# Shaping a minibinder against Holliday junction resolvase

The target is a Holliday junction resolvase, an enzyme that cuts four-way DNA junctions. The site is a helical surface where lysines and an arginine flank a patch of threonine, isoleucine and leucine side chains and an aspartate.

Target sequence: MIFIAGNTPSSKNSKRIITITNKKTGKKTTRLINSEVTEKYIKTSKTDWILNKRNFLKMLENKEKPYKIELFFIRDSRRRFDYINAAQIIFDLMQEYDYIEDDDSTNVIPIFKGFEVDKAKAGVEIRVL

Starting binder, 63 residues: SEDVELLVNIAEKLRNRGAEIAEQIASPQGDLEDIRLMIQEFGLVAAVFQEKFDEYEAKLAAQ

A model of the two together, with the target as the first chain:
Amino acid sequence: MIFIAGNTPSSKNSKRIITITNKKTGKKTTRLINSEVTEKYIKTSKTDWILNKRNFLKMLENKEKPYKIELFFIRDSRRRFDYINAAQIIFDLMQEYDYIEDDDSTNVIPIFKGFEVDKAKAGVEIRVL
Amino acid sequence: SEDVELLVNIAEKLRNRGAEIAEQIASPQGDLEDIRLMIQEFGLVAAVFQEKFDEYEAKLAAQ
Repeated sequence: MIFIAGNTPSSKNSKRIITITNKKTGKKTTRLINSEVTEKYIKTSKTDWILNKRNFLKMLENKEKPYKIELFFIRDSRRRFDYINAAQIIFDLMQEYDYIEDDDSTNVIPIFKGFEVDKAKAGVEIRVL
Repeated sequence: SEDVELLVNIAEKLRNRGAEIAEQIASPQGDLEDIRLMIQEFGLVAAVFQEKFDEYEAKLAAQ
């Protein structure tokens, strides 16, 4: 099990920053603007993504694709949240840091264990089943 | 402040990783390749720490 600290962004308006650079021209195409909350999470979670990578890759040893990746959310409040939006940012960052090749059906089966509320320990627990 | 809390948090993570590296080095079962990877991860987080400190320092200079 690894843990990424910080309440996982789950708002309807959360967007991933997508910068596609043309190798020949350097031209950027299609931008999605993340909310301020999402941008802060991306920046503050970076150290945990760096520090947990080796342990995550060990959890993949002797397992076959698609990997059953279980998410358990620890929320900072009782406010309702969207599991799907929260999971999207987690899998986008797992791809960004090369934890997984892709989050498609040949690579990953997402599993939602559930959630609890603990403001002091907000984050996401990630397991490979 | 939020900036100070962030810096203290990163410093704590570096301290904990350094202790883990020392434990692996002292262990007869320690894997040298794992230790190299842990040191590389430590170095990357240290660079993040420097970046965040520089941002904080710049904010103070602008007050």

Nothing here is measured: the structures and the outcomes are all computed predictions. Each trial makes one change to the parent sequence, meaning the best design so far, and is judged against it.

## Trial 1

Problem: What is your call on K13D: keep, cut or indifferent?

Solution: Cut; predicted binding worsens sharply. Lys13, on the binder's first helix, forms a salt bridge with target Asp48 and rests against target Leu51. Aspartate would set one negative charge against another, which may be why no reliable binding arrangement emerges.

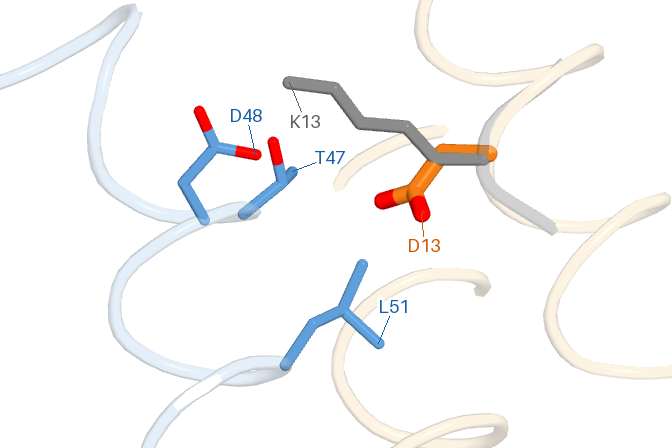
K13D overlaid on the parent's pose, with the old side chain gray, the new one orange, and target Thr47, Asp48 and Leu51 blue. Only one of the repeated predictions is pictured each time, with dashes for its possible hydrogen bonds; only those that persist from model to model count as bonds in the text.

## Trial 2

Problem: Is binding predicted to be preserved in the E41F variant?

Solution: No, it is predicted to fall greatly. Glu41, on the binder's second helix, only grazes target Ile50, Leu51, Lys53 and Arg54, yet phenylalanine leaves the binder's placement uncertain. An acid probably suits those positive neighbours even without close contact.

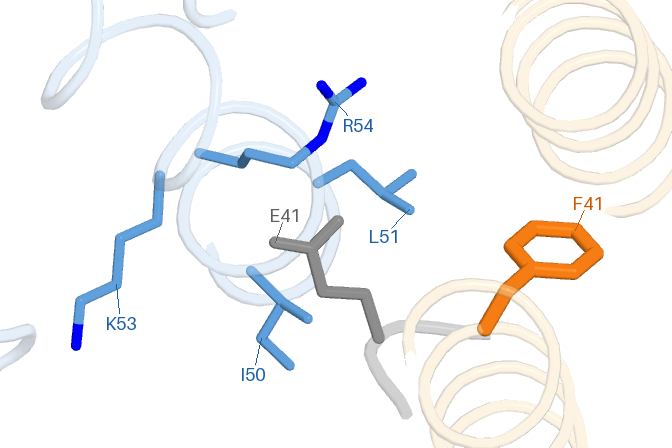
E41F overlaid on the parent's pose, beside target Ile50, Leu51, Lys53 and Arg54.

## Trial 3

Problem: Should V48A go into the next round?

Solution: No; it severely undermines predicted binding. Val48, on the binder's second helix, sits against target Lys46 and Thr47. Alanine is probably too small to fill that space, and the variant finds no convincing fit.

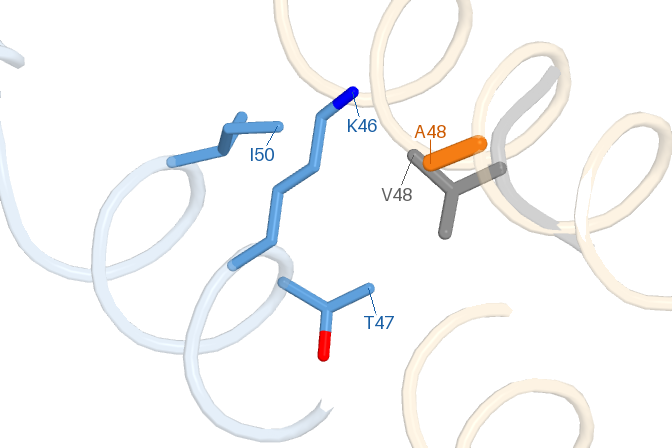
V48A beside target Lys46, Thr47 and Ile50.

## Trial 4

Problem: How does K13A fare against the parent sequence?

Solution: It is predicted to fare far worse. Alanine cannot reproduce the lysine's salt bridge to target Asp48 or its reach toward target Leu51, and the complex becomes uncertain. Losing the lysine seems harmful even when no repulsion is added.

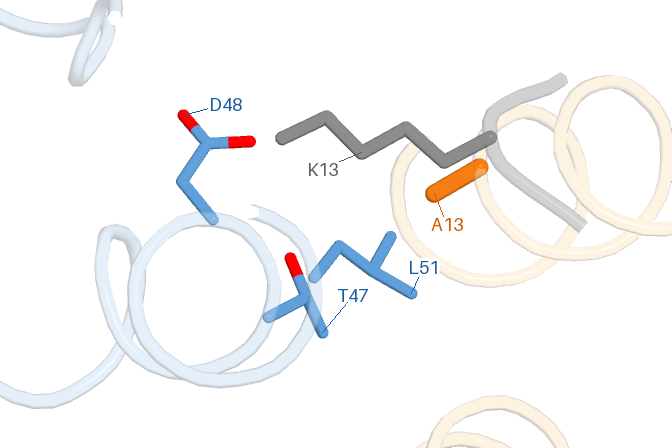
K13A beside target Thr47, Asp48 and Leu51.

## Trial 5

Problem: Would you expect a better binder from ordering K52R?

Solution: Yes, a better one is predicted, and K52R joins the parent sequence. On the binder's second helix, Lys52 hardly reaches target Lys43. Arg52 lies against it, and binder Glu55 gains a salt bridge to the same lysine. These gains appear to outweigh bringing a positive charge close to target Lys43 and Lys46.

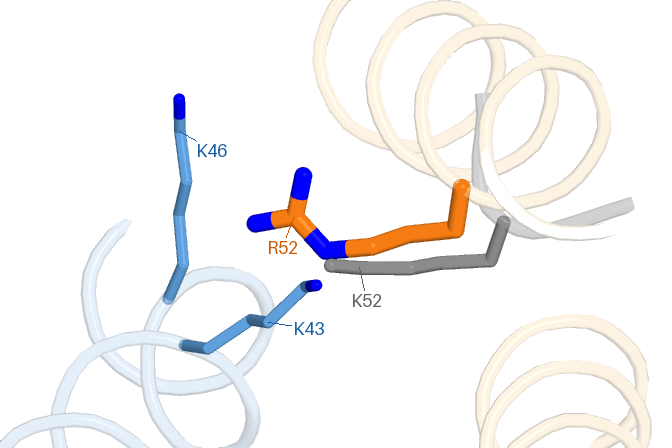
K52R beside target Lys43 and Lys46.

## Trial 6

Problem: Following L44I, how does the binder compare with the parent sequence?

Solution: It is predicted to bind worse. Both side chains at this second-helix position meet target Ile50, but binder Leu37 loses its packing against target Arg54, as does binder Glu41 against target Leu51. Isoleucine branches nearer the backbone and may shift how the helix sits.

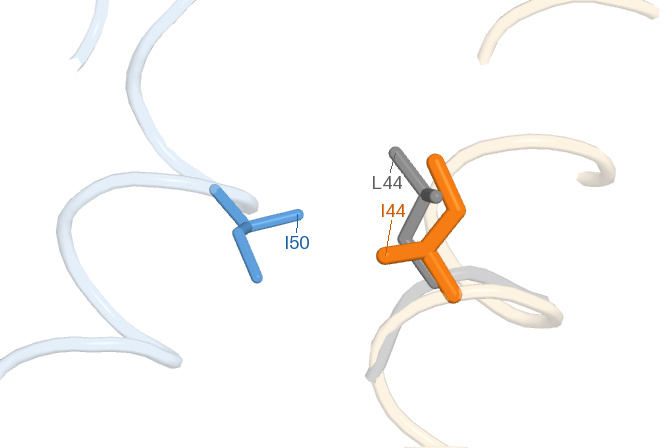
L44I beside target Ile50.

## Trial 7

Problem: Keep, cut or indifferent: where does K13Y fall?

Solution: Cut; modelled binding is far worse. Binder Lys13 still pairs with target Asp48 in the parent sequence, whereas the variant has no dependable placement. Tyrosine offers size and a hydroxyl group, but these apparently cannot replace a positive charge.

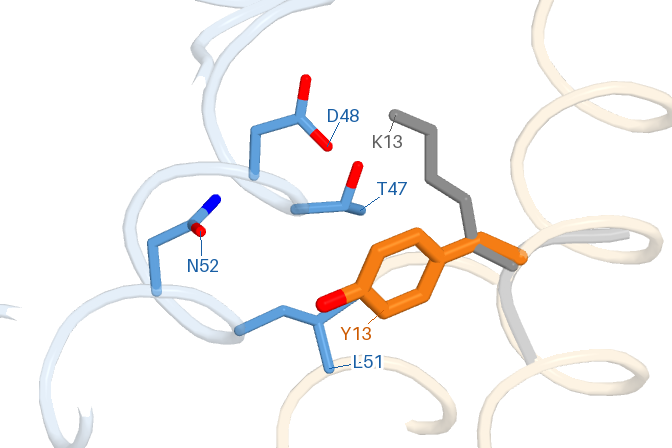
K13Y overlaid on the parent's pose, beside target Thr47, Asp48, Leu51 and Asn52.

## Trial 8

Problem: Does the E55Y variant preserve predicted binding?

Solution: No, predicted binding is reduced. Glu55, on the binder's second helix, forms a salt bridge with target Lys43, while tyrosine makes no lasting contact. Binder Arg52 also stops resting on target Lys43 and is no longer close to target Lys46. That lost packing may matter more than the bridge itself.

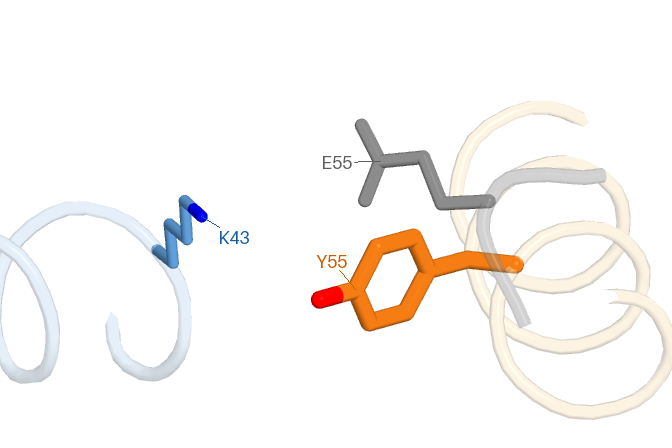
E55Y beside target Lys43.

## Trial 9

Problem: Does E55D belong in the next round?

Solution: It is optional; predicted binding is about the same, and the parent sequence keeps Glu55. The shorter aspartate loses the salt bridge to target Lys43, suggesting that this bridge is dispensable. Binder Arg52 again leaves the vicinity of target Lys46, but this time stays packed against Lys43.

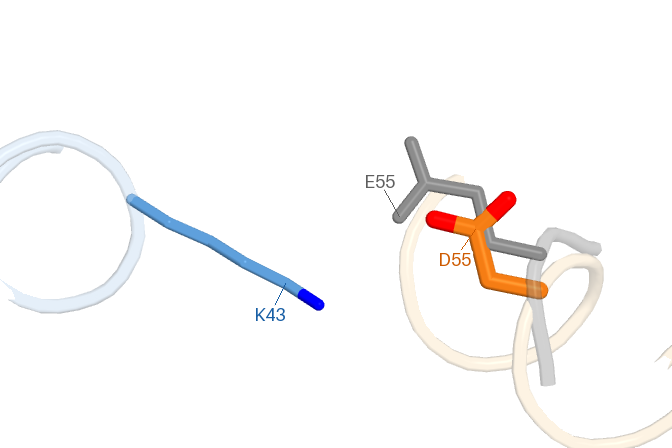
E55D beside target Lys43.

## Trial 10

Problem: How does E41F fare now that the parent sequence carries Arg52?

Solution: It again fares far worse in the prediction. Binder Glu41 now lies against target Leu51, which might seem to invite a hydrophobic replacement. Yet phenylalanine gives no trustworthy complex, possibly because it removes the negative charge near target Arg54.

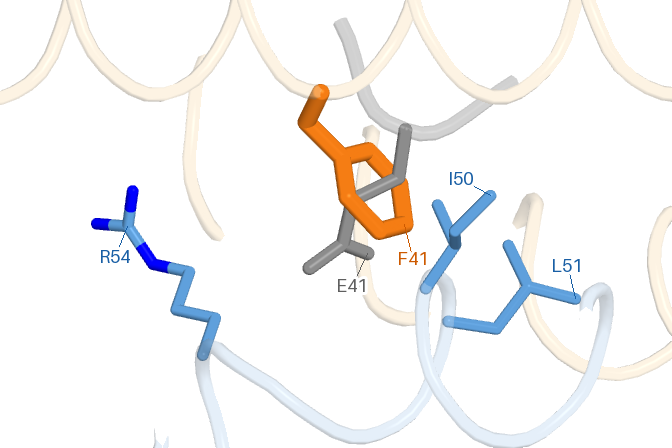
E41F beside target Ile50, Leu51 and Arg54.

## Trial 11

Problem: Would ordering R17I be expected to give you a better binder?

Solution: No, a much worse one is predicted. Arg17, on the binder's first helix, leans on target Leu51 and hydrogen-bonds to its backbone. With isoleucine, no clear binding mode appears. A wholly nonpolar side chain that branches near the backbone may fit this spot poorly.

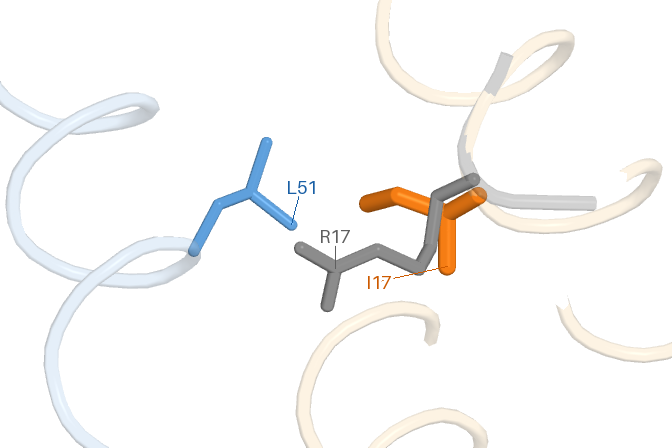
R17I overlaid on the parent's pose, beside target Leu51.

## Trial 12

Problem: After L37E, how does the binder compare with the parent sequence?

Solution: It is predicted to bind comparably, so Leu37 stays on the binder's second helix. Glutamate rests against target Arg54 as leucine does, without forming a salt bridge, while binder Glu41 loses its packing against target Leu51. Placing opposite charges together does not guarantee a gain.

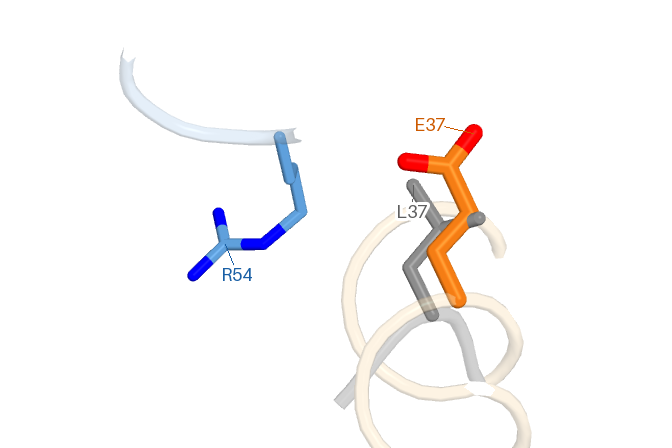
L37E beside target Arg54.

## Trial 13

Problem: What is your call on E23R: keep, cut or indifferent?

Solution: Indifferent; predicted binding is flat, and the parent sequence keeps Glu23. Neither side chain at this first-helix position makes sustained contact with the target, which probably explains why reversing the charge matters so little.

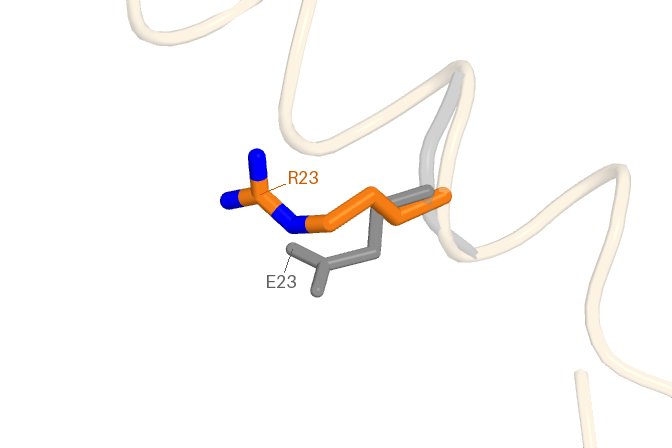
E23R, with no target residue near enough to draw.

## Trial 14

Problem: Is binding expected to be preserved with E41K?

Solution: No, it is expected to drop steeply. Binder Glu41 touches target Leu51 in the parent sequence, but the lysine variant cannot be placed reliably. A positive charge near target Lys53 and Arg54 plausibly turns attraction into repulsion.

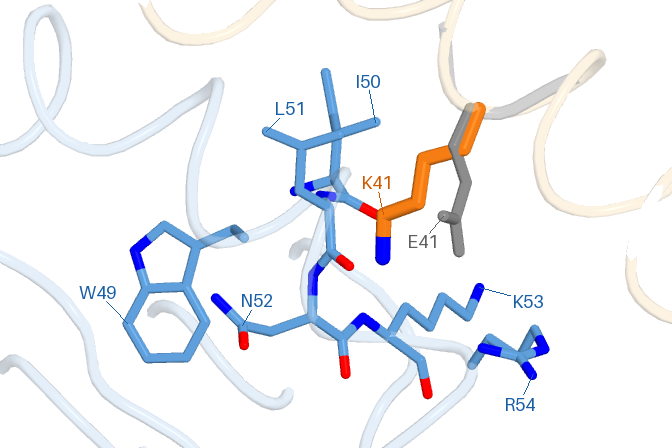
E41K overlaid on the parent's pose, beside target residues including Ile50, Leu51, Lys53 and Arg54.

## Trial 15

Problem: Should K13L go forward into the next round?

Solution: No; it badly weakens modelled binding. Leucine cannot make the salt bridge from binder Lys13 to target Asp48, and the binding arrangement becomes doubtful. Acidic, small, aromatic and aliphatic replacements all fare poorly here, which points to the lysine's charge as the feature that matters.

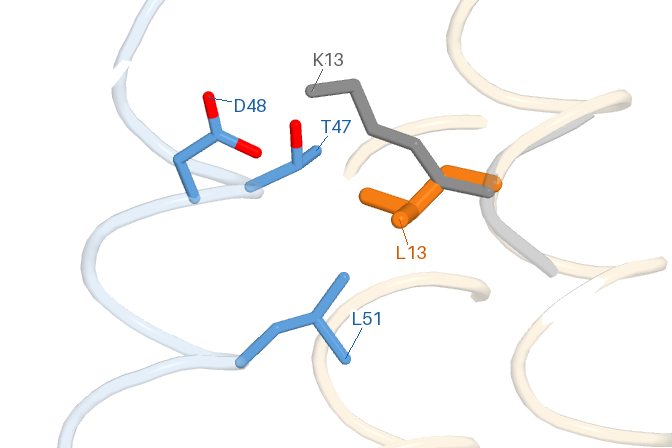
K13L overlaid on the parent's pose, beside target Thr47, Asp48 and Leu51.

## Trial 16

Problem: Briefly, how does R17H fare against the parent sequence?

Solution: It is predicted to fare better, and R17H joins K52R in the parent sequence. Binder His17 still rests on target Leu51 but gives up the backbone hydrogen bond, so that bond appears inessential.

Elsewhere, binder Glu41 trades its packing against target Leu51 for a salt bridge with target Arg54. Binder Arg52 gains a hydrogen bond to the backbone of target Lys43 and is no longer close to the like charge of target Lys46. The compact, polar ring may let the interface settle more favorably.

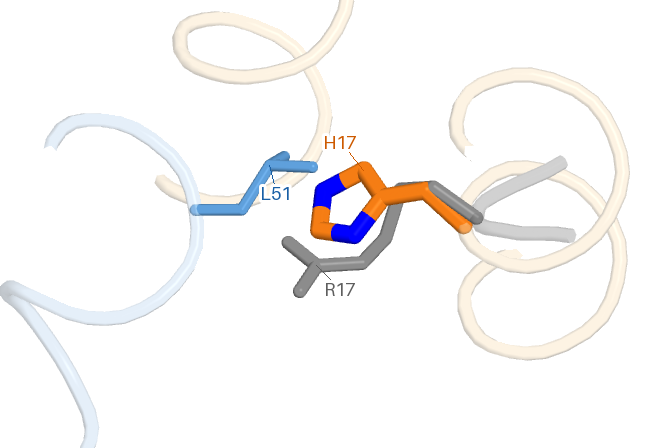
R17H beside target Leu51.

## Trial 17

Problem: If you order I10M, should you expect a better binder than you have now?

Solution: No, a worse one is predicted. Ile10, on the binder's first helix, sits against target Thr47, which methionine only brushes. Binder Lys13 gains packing against that threonine, but binder Val48 loses it. The branched isoleucine probably fills this space better than a flexible chain does.

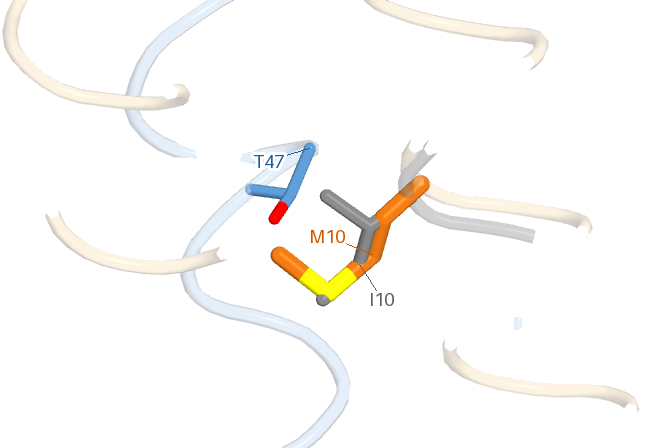
I10M beside target Thr47.

## Trial 18

Problem: Following V45S, how does the binder compare with the parent sequence?

Solution: It is predicted to bind far worse. Val45, on the binder's second helix, nestles among target Thr47, Ile50 and Leu51, while serine retains only Leu51. Binder Ile10 and Val48 both lose their packing against target Thr47.

Binder Glu41 also swaps its salt bridge with target Arg54 for a hydrogen bond to that residue's backbone, and binder Lys13 gains packing against target Asp48. These new contacts apparently cannot make up for a small polar group in the nonpolar centre of the interface.

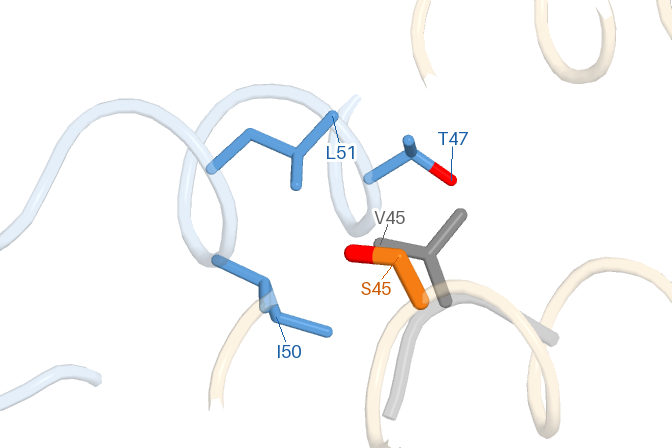
V45S beside target Thr47, Ile50 and Leu51.

## Trial 19

Problem: Keep, cut or indifferent: what do you make of E41L?

Solution: Cut; predicted binding worsens greatly. Leucine removes the salt bridge between binder Glu41 and target Arg54, and no credible complex emerges. Together with the phenylalanine and lysine results, this suggests that the position needs its negative charge.

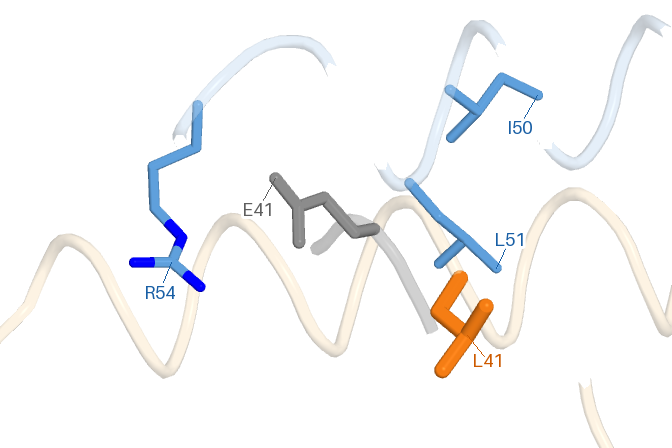
E41L overlaid on the parent's pose, beside target Ile50, Leu51 and Arg54.

## The resulting design and what the target favors

The best design is K52R+R17H, which is predicted to bind far better than the starting binder and has a confidently modelled interface.

Final sequence: SEDVELLVNIAEKLRNHGAEIAEQIASPQGDLEDIRLMIQEFGLVAAVFQERFDEYEAKLAAQ

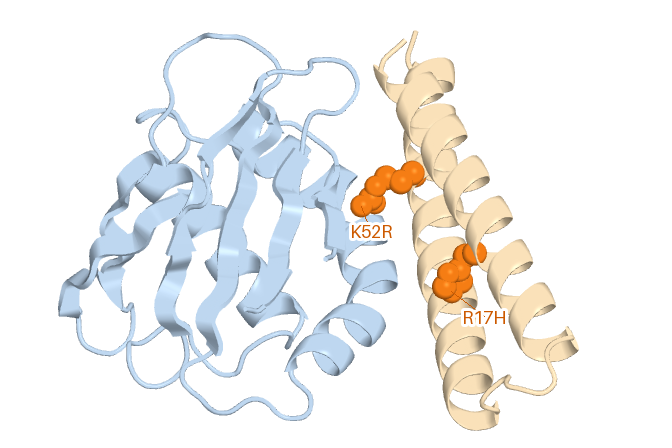
The whole final complex, with the target pale blue, the binder pale orange and the side chains changed by K52R+R17H as orange spheres.

The predictions favor a closely fitted nonpolar centre, with binder Ile10, Leu44, Val45 and Val48 covering target Thr47, Ile50 and Leu51. Shape seems to matter as well as hydrophobicity: avoid shrinking either valine, and be wary even of conservative changes such as I10M and L44I.

Around that centre, they favor a positive lysine at binder position 13, facing target Asp48, and a negative glutamate at binder position 41, facing target Arg54. Avoid neutralizing or reversing either charge. Of the residues tried, histidine does best at binder position 17, against target Leu51, and isoleucine does worst. Arginine is preferred to lysine at binder position 52, against target Lys43.

The binder tolerates arginine at position 23, glutamate at 37 and aspartate at 55, although tyrosine at 55 is disfavored. In the modelled complex, binder Glu2 also pairs with target Lys40, binder Leu6 meets target Thr44, binder Asp34 pairs with target Arg54 and Lys58, and binder Met38 rests on target Arg54. No trial changes these residues, so their importance remains untested.